A methionine in a surface loop sat at the heart of this site, on a glutaredoxin from Salipaludibacillus. Near it lay a helix rich in aromatic and basic side chains, and a stretch reading glycine, cysteine, proline, tyrosine. The binder was a helical minibinder of 94 residues.

Target sequence: MESKLIVYTSNGCPYCKQVGEFLEDNHAEFEERNISENKDFFREWKAANAMGTPLTCFGEMQVLGCNEKKLREMIKVSKKKQA

Starting binder: SAEEAAEDAYIAFLRAHAKYGGDAEKMVRAAVDWVMREVAEEYKDEALEYLKSSAELMERNIRENPGDYGPRNRREFEYLKLSVEELERRLGAR

The predicted pose of the binder on its target:
């Protein structure tokens, strides 16, 4: 269903801004979903079972935290599917 | 419902962590006080079990993929465990 990058964030999450900036620097479009402020986003995040934020998702791919290697791989995949 | 109360309990934990995460005692007390005050008595055991299963899942995730969980995630896990322990203590004292 979703073919875009989603970043699940929470209040007080210091690495959430870092991931957002990393995605912007790599020209990846993404949607931020704050799980502290929206119960539907909380449920989506909880179903992903990673139990942490920031959680970056594209389809079935997930990257927890600021793992730049994995984020670059996800961005590459997302740009191929969006092309 | 019991599921909504359990979800609300975890959201309360997240809010307490955001507000007091530099002070473990304040964070744990705020999260547990919220559950004791705001969750209906008939749903408190479900809320406890939801937090426990969440902690168990996080423990498994860290064990299976330790490189994905840095110091902040591990600290959050420790706070969740402490919150579960304190909630267990308060419910056992009823």
């Amino acid at each position: 269903m979703e073919s875009k990058l989603i970043v699940y964030t929470s209040n007080g999450c210091p690495y959430c801004k870092q991931v957002g900036e990393f995605l912007e620097d790599n020209h990846a479009e993404f949607e931020e979903r704050n799980i502290s402020e929206n119960k539907d986003f909380f449920r989506e995040w909880k179903a992903a079972n990673a139990m942490g934020t920031p959680l970056t998702c594209f389809g079935e791919m997930q990257v927890l935290g600021c793992n730049e290697k994995k984020l670059r791989e996800m961005i590459k995949v997302s740009k191929k599917k969006q092309a | 419902s019991a599921e909504e109360a359990a979800e609300d309990a975890y959201i309360a934990f997240l809010r307490a962590h955001a507000k007091y995460g530099g002070d473990a005692e304040k964070m744990v007390r705020a999260a547990v006080d919220w559950v004791m005050r705001e969750v209906a008595e008939e749903y408190k055991d479900e809320a406890l079990e939801y937090l426990k299963s969440s902690a168990e899942l996080m423990e498994r995730n860290i064990r299976e993929n330790p490189g994905d969980y840095g110091p902040r995630n591990r600290r959050e896990f420790e706070y969740l465990k402490l919150s579960v322990e304190e909630l267990e203590r308060r419910l056992g004292a009823r």

All structures and binding changes described here came from computation, not from laboratory measurement.

In the starting model, binder helix 1 lay against the target's K39, F42, R43 and W45. Helix 3 covered the target's K46 and the loop bearing the methionine, M51, while helix 4 reached the target's G12, P14 and Y15. Each variant was made from the current lead, initially the starting design. Mutated residues belong to the binder, and the partners they touch belong to the target.

## Variant 1: Y50->N + L57->M

Both positions lay in helix 3, where Y50 rested against K46 and L57 against N49 and M51. This form was predicted to perform far worse against the target than the current lead.

No reliable bound arrangement emerged. Exchanging a broad ring for a small amide may have left K46 uncovered, though the methionine could also have contributed.

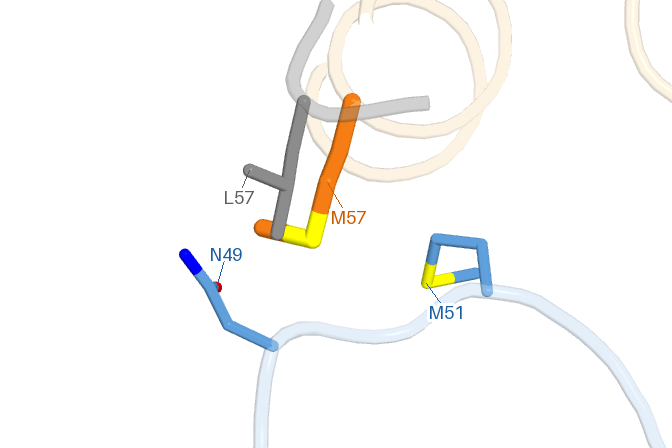
L57->M near the target's N49 and M51, with the old side chain gray, the new one orange and target residues blue. In every panel, a dashed line is a polar contact in that particular model; only those that persist from model to model count as bonds in the text.

## Variant 2: E7->W

In helix 1, E7 touched F42 and R43 and formed a salt bridge with the latter. With E7->W, the design was likely a far poorer binder than the current lead.

The complex could not be modelled with confidence. Tryptophan has no charge to pair with arginine, and its bulk may have crowded the target helix.

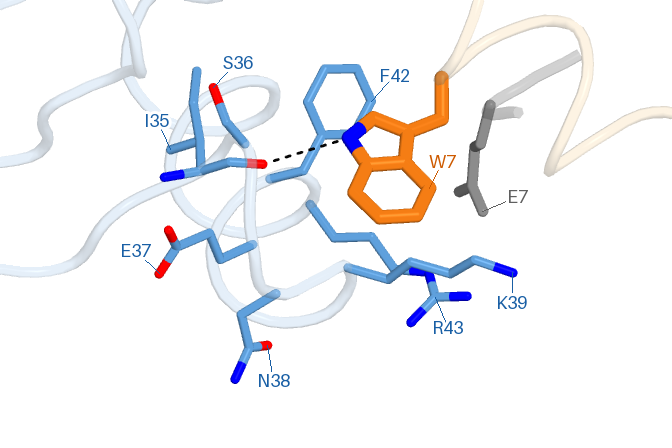
E7->W with the target's K39, F42, R43 and nearby residues.

## Variant 3: L57->F + R72->E

L57 lay against N49 and M51. R72, in helix 4, leaned on P14 and Y15 and hydrogen-bonded to the G12 backbone. The binder's predicted hold on the target became looser.

Its placement was uncertain. Glutamate cannot donate a hydrogen bond to a backbone carbonyl as arginine can, a plausible cost that could not be separated from that of L57->F.

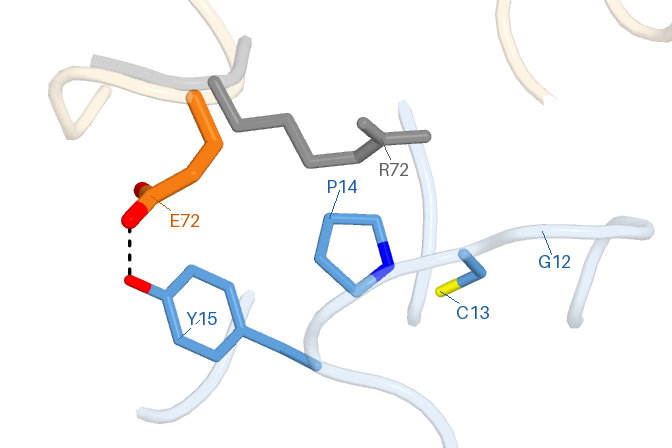
R72->E beside the target's G12, C13, P14 and Y15.

## Variant 4: L57->F + R72->T

The leucine beside N49 and M51 again became phenylalanine, while the arginine spanning G12, P14 and Y15 became threonine. Predicted affinity was lower than the current lead's.

F57 kept both of leucine's partners, but T72 only grazed Y15, and the binder's N61 lost its hydrogen bond to the A50 backbone. Threonine was probably too short to cover this patch.

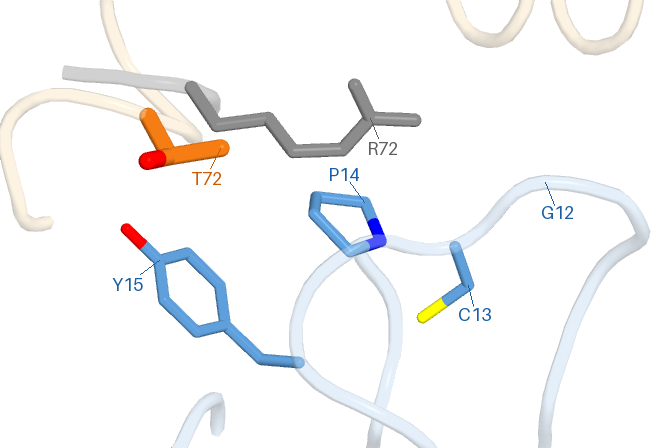
R72->T near the target's G12, C13, P14 and Y15.

## Variant 5: N61->Q + Y69->F

N61, in helix 3, hydrogen-bonded to the backbone of N49 and A50. The loop residue Y69 bonded to the A50 backbone and rested on L64. Against the target, this form was expected to perform worse than the current lead.

Q61 merely leaned on A50, and F69, lacking a hydroxyl, kept only L64. Losing the hydrogen bonds from both positions probably left the target loop less well secured.

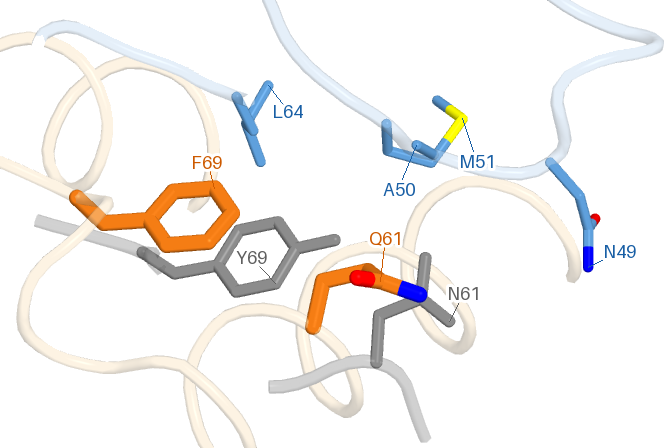
N61->Q and Y69->F with the target's N49, A50, M51 and L64.

## Variant 6: Y10->W

From helix 1, Y10 nestled against F42, W45 and M51. The tryptophan version was likely a much poorer binder than the current lead.

No dependable complex was obtained. Since the side chain remained aromatic, the result suggested a snug space that suited one ring better than two.

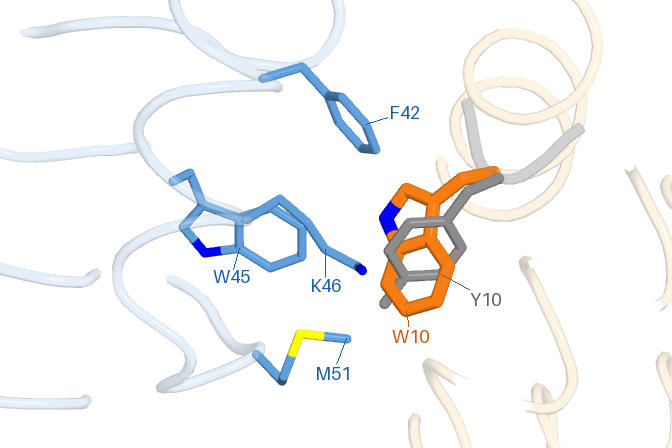
Y10->W among the target's F42, W45, K46 and M51.

## Variant 7: S54->P

S54, within helix 3, made a hydrogen bond to K46. With proline there, the computed hold on the target was far looser.

The model found no convincing way to dock the binder. Proline removes the hydroxyl, but it also lacks the backbone NH a helix relies on, so distortion of helix 3 was a likely cause.

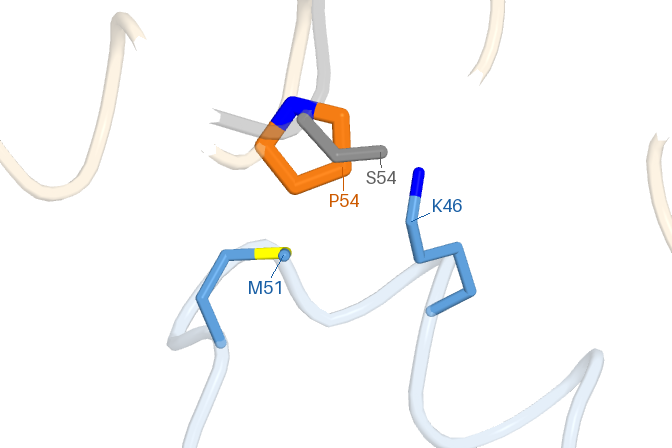
S54->P laid onto the earlier design's pose, near the target's K46 and M51.

## Variant 8: D8->H + N61->V

D8, in helix 1, formed a salt bridge with K39, and N61 bonded to the backbone of N49 and A50. Predicted affinity fell far below the current lead's.

The binding geometry was unresolved. Histidine is not acidic and valine's side chain cannot hydrogen-bond, so two polar links were probably lost together.

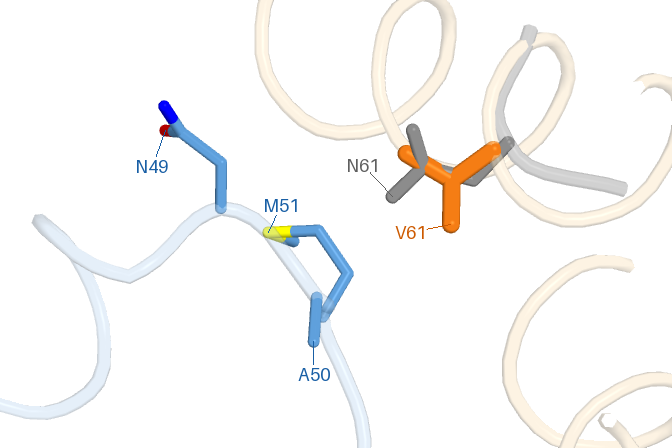
N61->V laid onto the earlier design's pose, beside the target's N49, A50 and M51.

## Variant 9: E7->D

The glutamate that touched F42 and paired with R43 was shortened by one carbon. This form was predicted to perform better against the target, and it became the current lead.

D7 still touched F42 and now formed salt bridges with both R43 and K46. Elsewhere, the binder's E3 paired with K46, its Y69 bonded to the M51 backbone, and the backbone of its R72 bonded to Y15. Three contacts disappeared: binder I11 with K39, S54 with K46, and N61's hydrogen bond to N49. The shorter acid apparently sat better between the two basic residues.

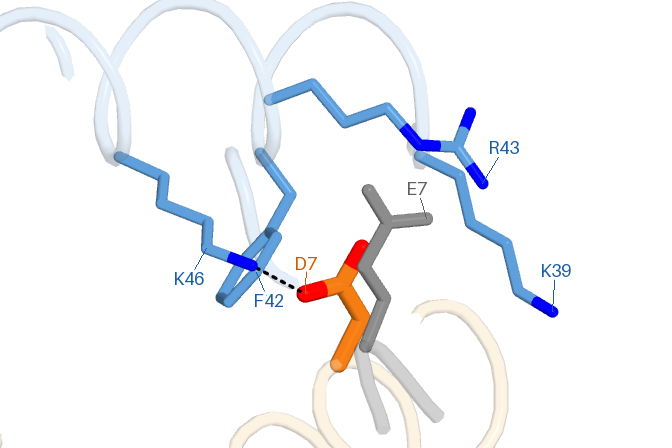
E7->D with the target's K39, F42, R43 and K46.

## Variant 10: D8->V + G70->Y

D8 paired with K39, while G70, in a loop, only brushed Y15. Together the mutations likely made a far poorer binder than the current lead.

No trustworthy complex resulted. Valine removed the charge facing K39, and tyrosine may have strained a loop shaped around glycine's flexibility. Either could have been responsible.

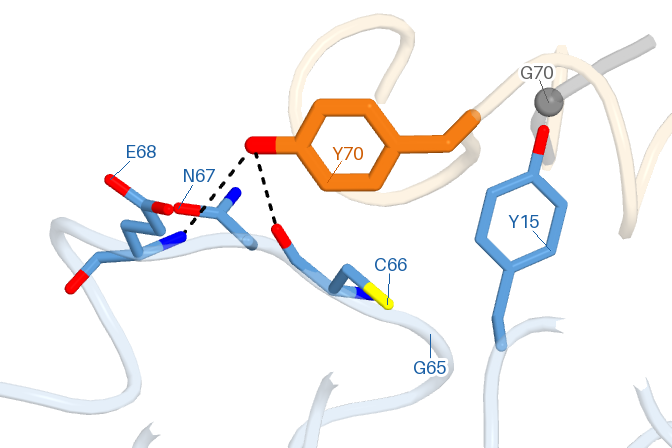
G70->Y near the target's Y15, G65, C66, N67 and E68.

## Variant 11: E4->K + Y10->R

In helix 1, E4 lightly touched R43, and Y10 sat against F42, W45 and M51. The predicted hold on the target loosened greatly.

The binder had no well-defined placement. Both mutations brought positive charge toward an already basic helix, and arginine was probably a poor match for the nonpolar surroundings of position 10.

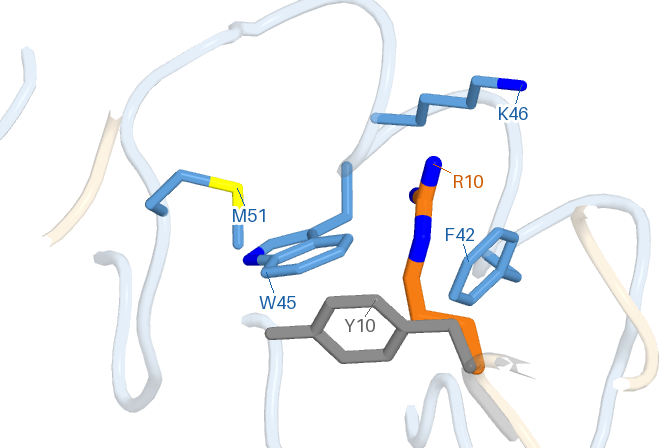
Y10->R laid onto the earlier design's pose, among the target's F42, W45, K46 and M51.

## Variant 12: L57->F + N61->F

L57 lay against N49 and M51, whereas N61 by now only skimmed N49, A50 and M51. Computed affinity was lower than the current lead's.

F57 touched only M51, and F61 settled on L64. The binder's D68 gained a hydrogen bond to N67 and its Y69 reached G65, but its Y10 left M51 and its R72 lost the backbone bond to Y15. Two added rings may have disturbed the fit around the methionine.

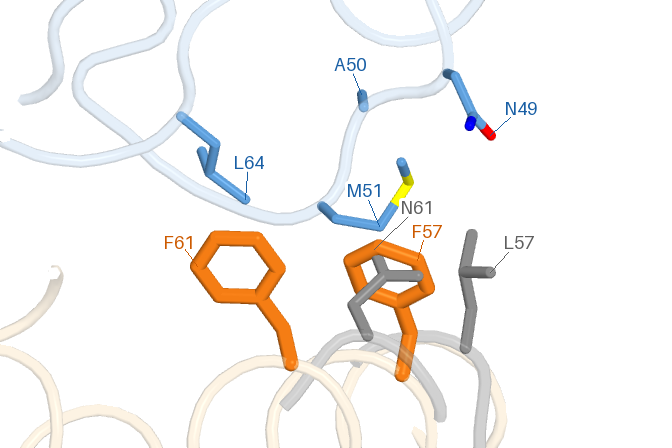
L57->F and N61->F with the target's N49, A50, M51 and L64.

## Variant 13: A18->E + D68->Q

A18, in helix 1, rested on N11. The loop residue D68 made glancing contact with L64, G65, N67 and K70. This form was predicted to perform far worse against the target than the current lead.

E18 kept the N11 contact and added a hydrogen bond, while Q68 grazed only L64 and K70. The binder's I11 and L14 gained contact with K39 and F42, respectively, but its E3 lost K46, its Y50 lost F42, and its Y69 lost the M51 backbone bond. These exchanges did not clearly explain so large a drop.

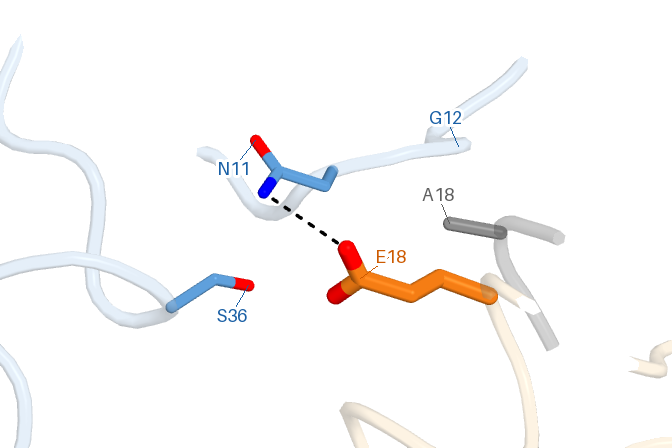
A18->E beside the target's N11, G12 and S36.

## Variant 14: P71->K + N73->L

In helix 4, P71 brushed Y15 and N73 lay against it. The pair likely made a poorer binder than the current lead.

Neither new side chain kept a lasting contact. The binder's Y69 gave up its M51 backbone bond for one to T53 and touched Y15 and G65, while its Y50 left F42. The start of helix 4 seemed to have lost its support on Y15.

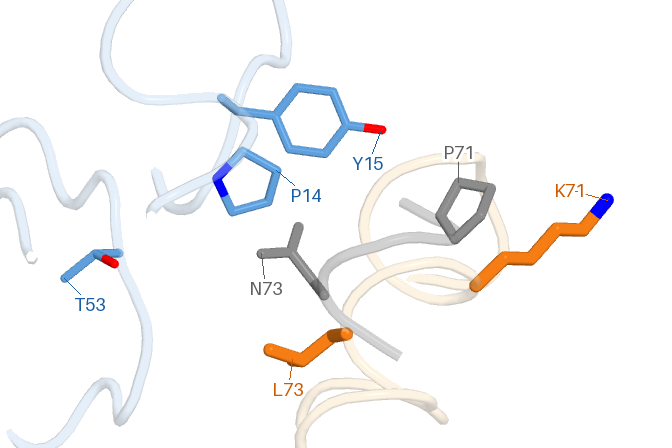
P71->K and N73->L near the target's P14, Y15 and T53.

## Variant 15: A18->G + R72->W

A18 rested on N11. R72 lay over P14 and Y15, bonding to Y15 through its own backbone. The predicted hold on the target tightened, and both mutations passed into the current lead.

W72 covered G12, C13, P14 and Y15, kept the backbone bond, and added a hydrogen bond to the G12 backbone. G18 only skimmed N11 and G12. In helix 1, I11 met the target's K39, L14 met F42, and R15 formed a salt bridge with E37. The broad indole probably suited this patch, and glycine may have made room, but neither was tested alone.

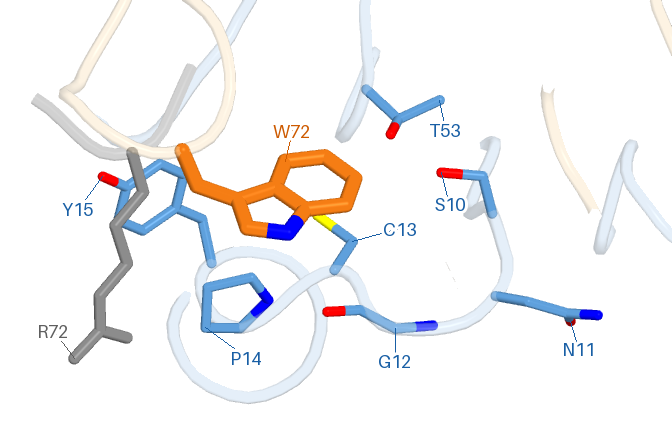
R72->W with the target's G12, C13, P14, Y15 and neighbouring residues.

## Variant 16: A5->D + N61->Q

A5, in helix 1, had no persistent target contact, and N61 at this stage bonded to the A50 backbone. Predicted affinity was higher than the current lead's, and both mutations were kept.

D5 also stayed clear of the target. Q61 bonded to the backbone of N49 and M51 and lay against M51. The binder's R15 gained contact with S36, while its Y69 lost a bond to A50. Glutamine's reach plausibly helped, although an indirect effect of D5 remained possible. N61->Q had also appeared in the weaker-ranked variant 5, alongside Y69->F, so its value may have depended on the tyrosine hydroxyl or the intervening mutations.

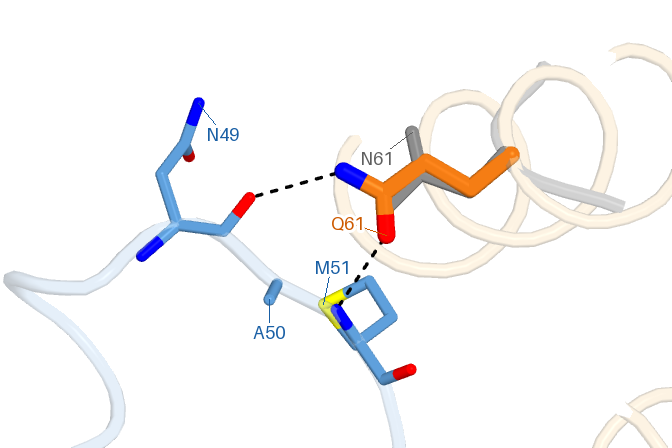
N61->Q beside the target's N49, A50 and M51.

## The resulting design

The best design overall was variant 16, carrying A5->D + E7->D + A18->G + N61->Q + R72->W. It was predicted to bind far better than the start, with a confidently modelled interface.

Final binder: SAEEDADDAYIAFLRAHGKYGGDAEKMVRAAVDWVMREVAEEYKDEALEYLKSSAELMERQIRENPGDYGPWNRREFEYLKLSVEELERRLGAR

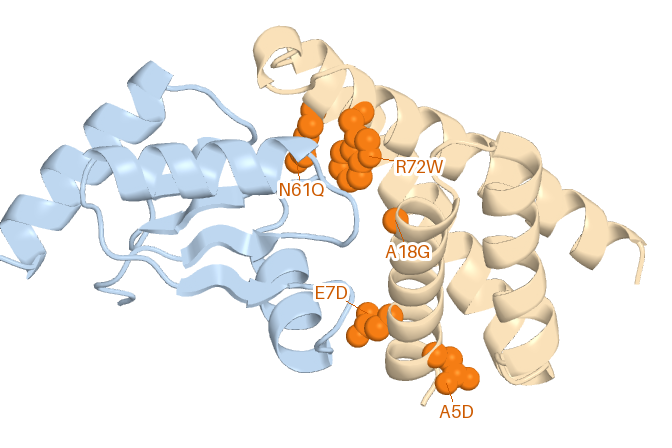
The whole final complex, with the target pale blue, the binder pale orange and side chains that differ from the start as orange spheres.

## What this target wanted

Against the target's basic helix, the predictions favored acids: aspartate at binder position 7 for R43 and K46, supported by E3 at K46 and D8 at K39. The nonpolar centre around the target's F42, W45 and M51 favored tyrosine at binder position 10, with I11, L14, Y50, L57 and M58 completing the packing.

The backbone of the target's methionine loop favored hydrogen-bonding side chains, finally the binder's Q61 and Y69. The target stretch from G12 to Y15 favored broad coverage, supplied by the binder's W72, with N73 beside it and glycine at position 18.

The predictions argued against tryptophan at binder positions 7 or 10 and proline at 54. More tentatively, because these came in pairs, they disfavored added positive charge near the basic helix, loss of the acid at 8, phenylalanine at 57, nonpolar residues at 61, and a short or acidic side chain at 72.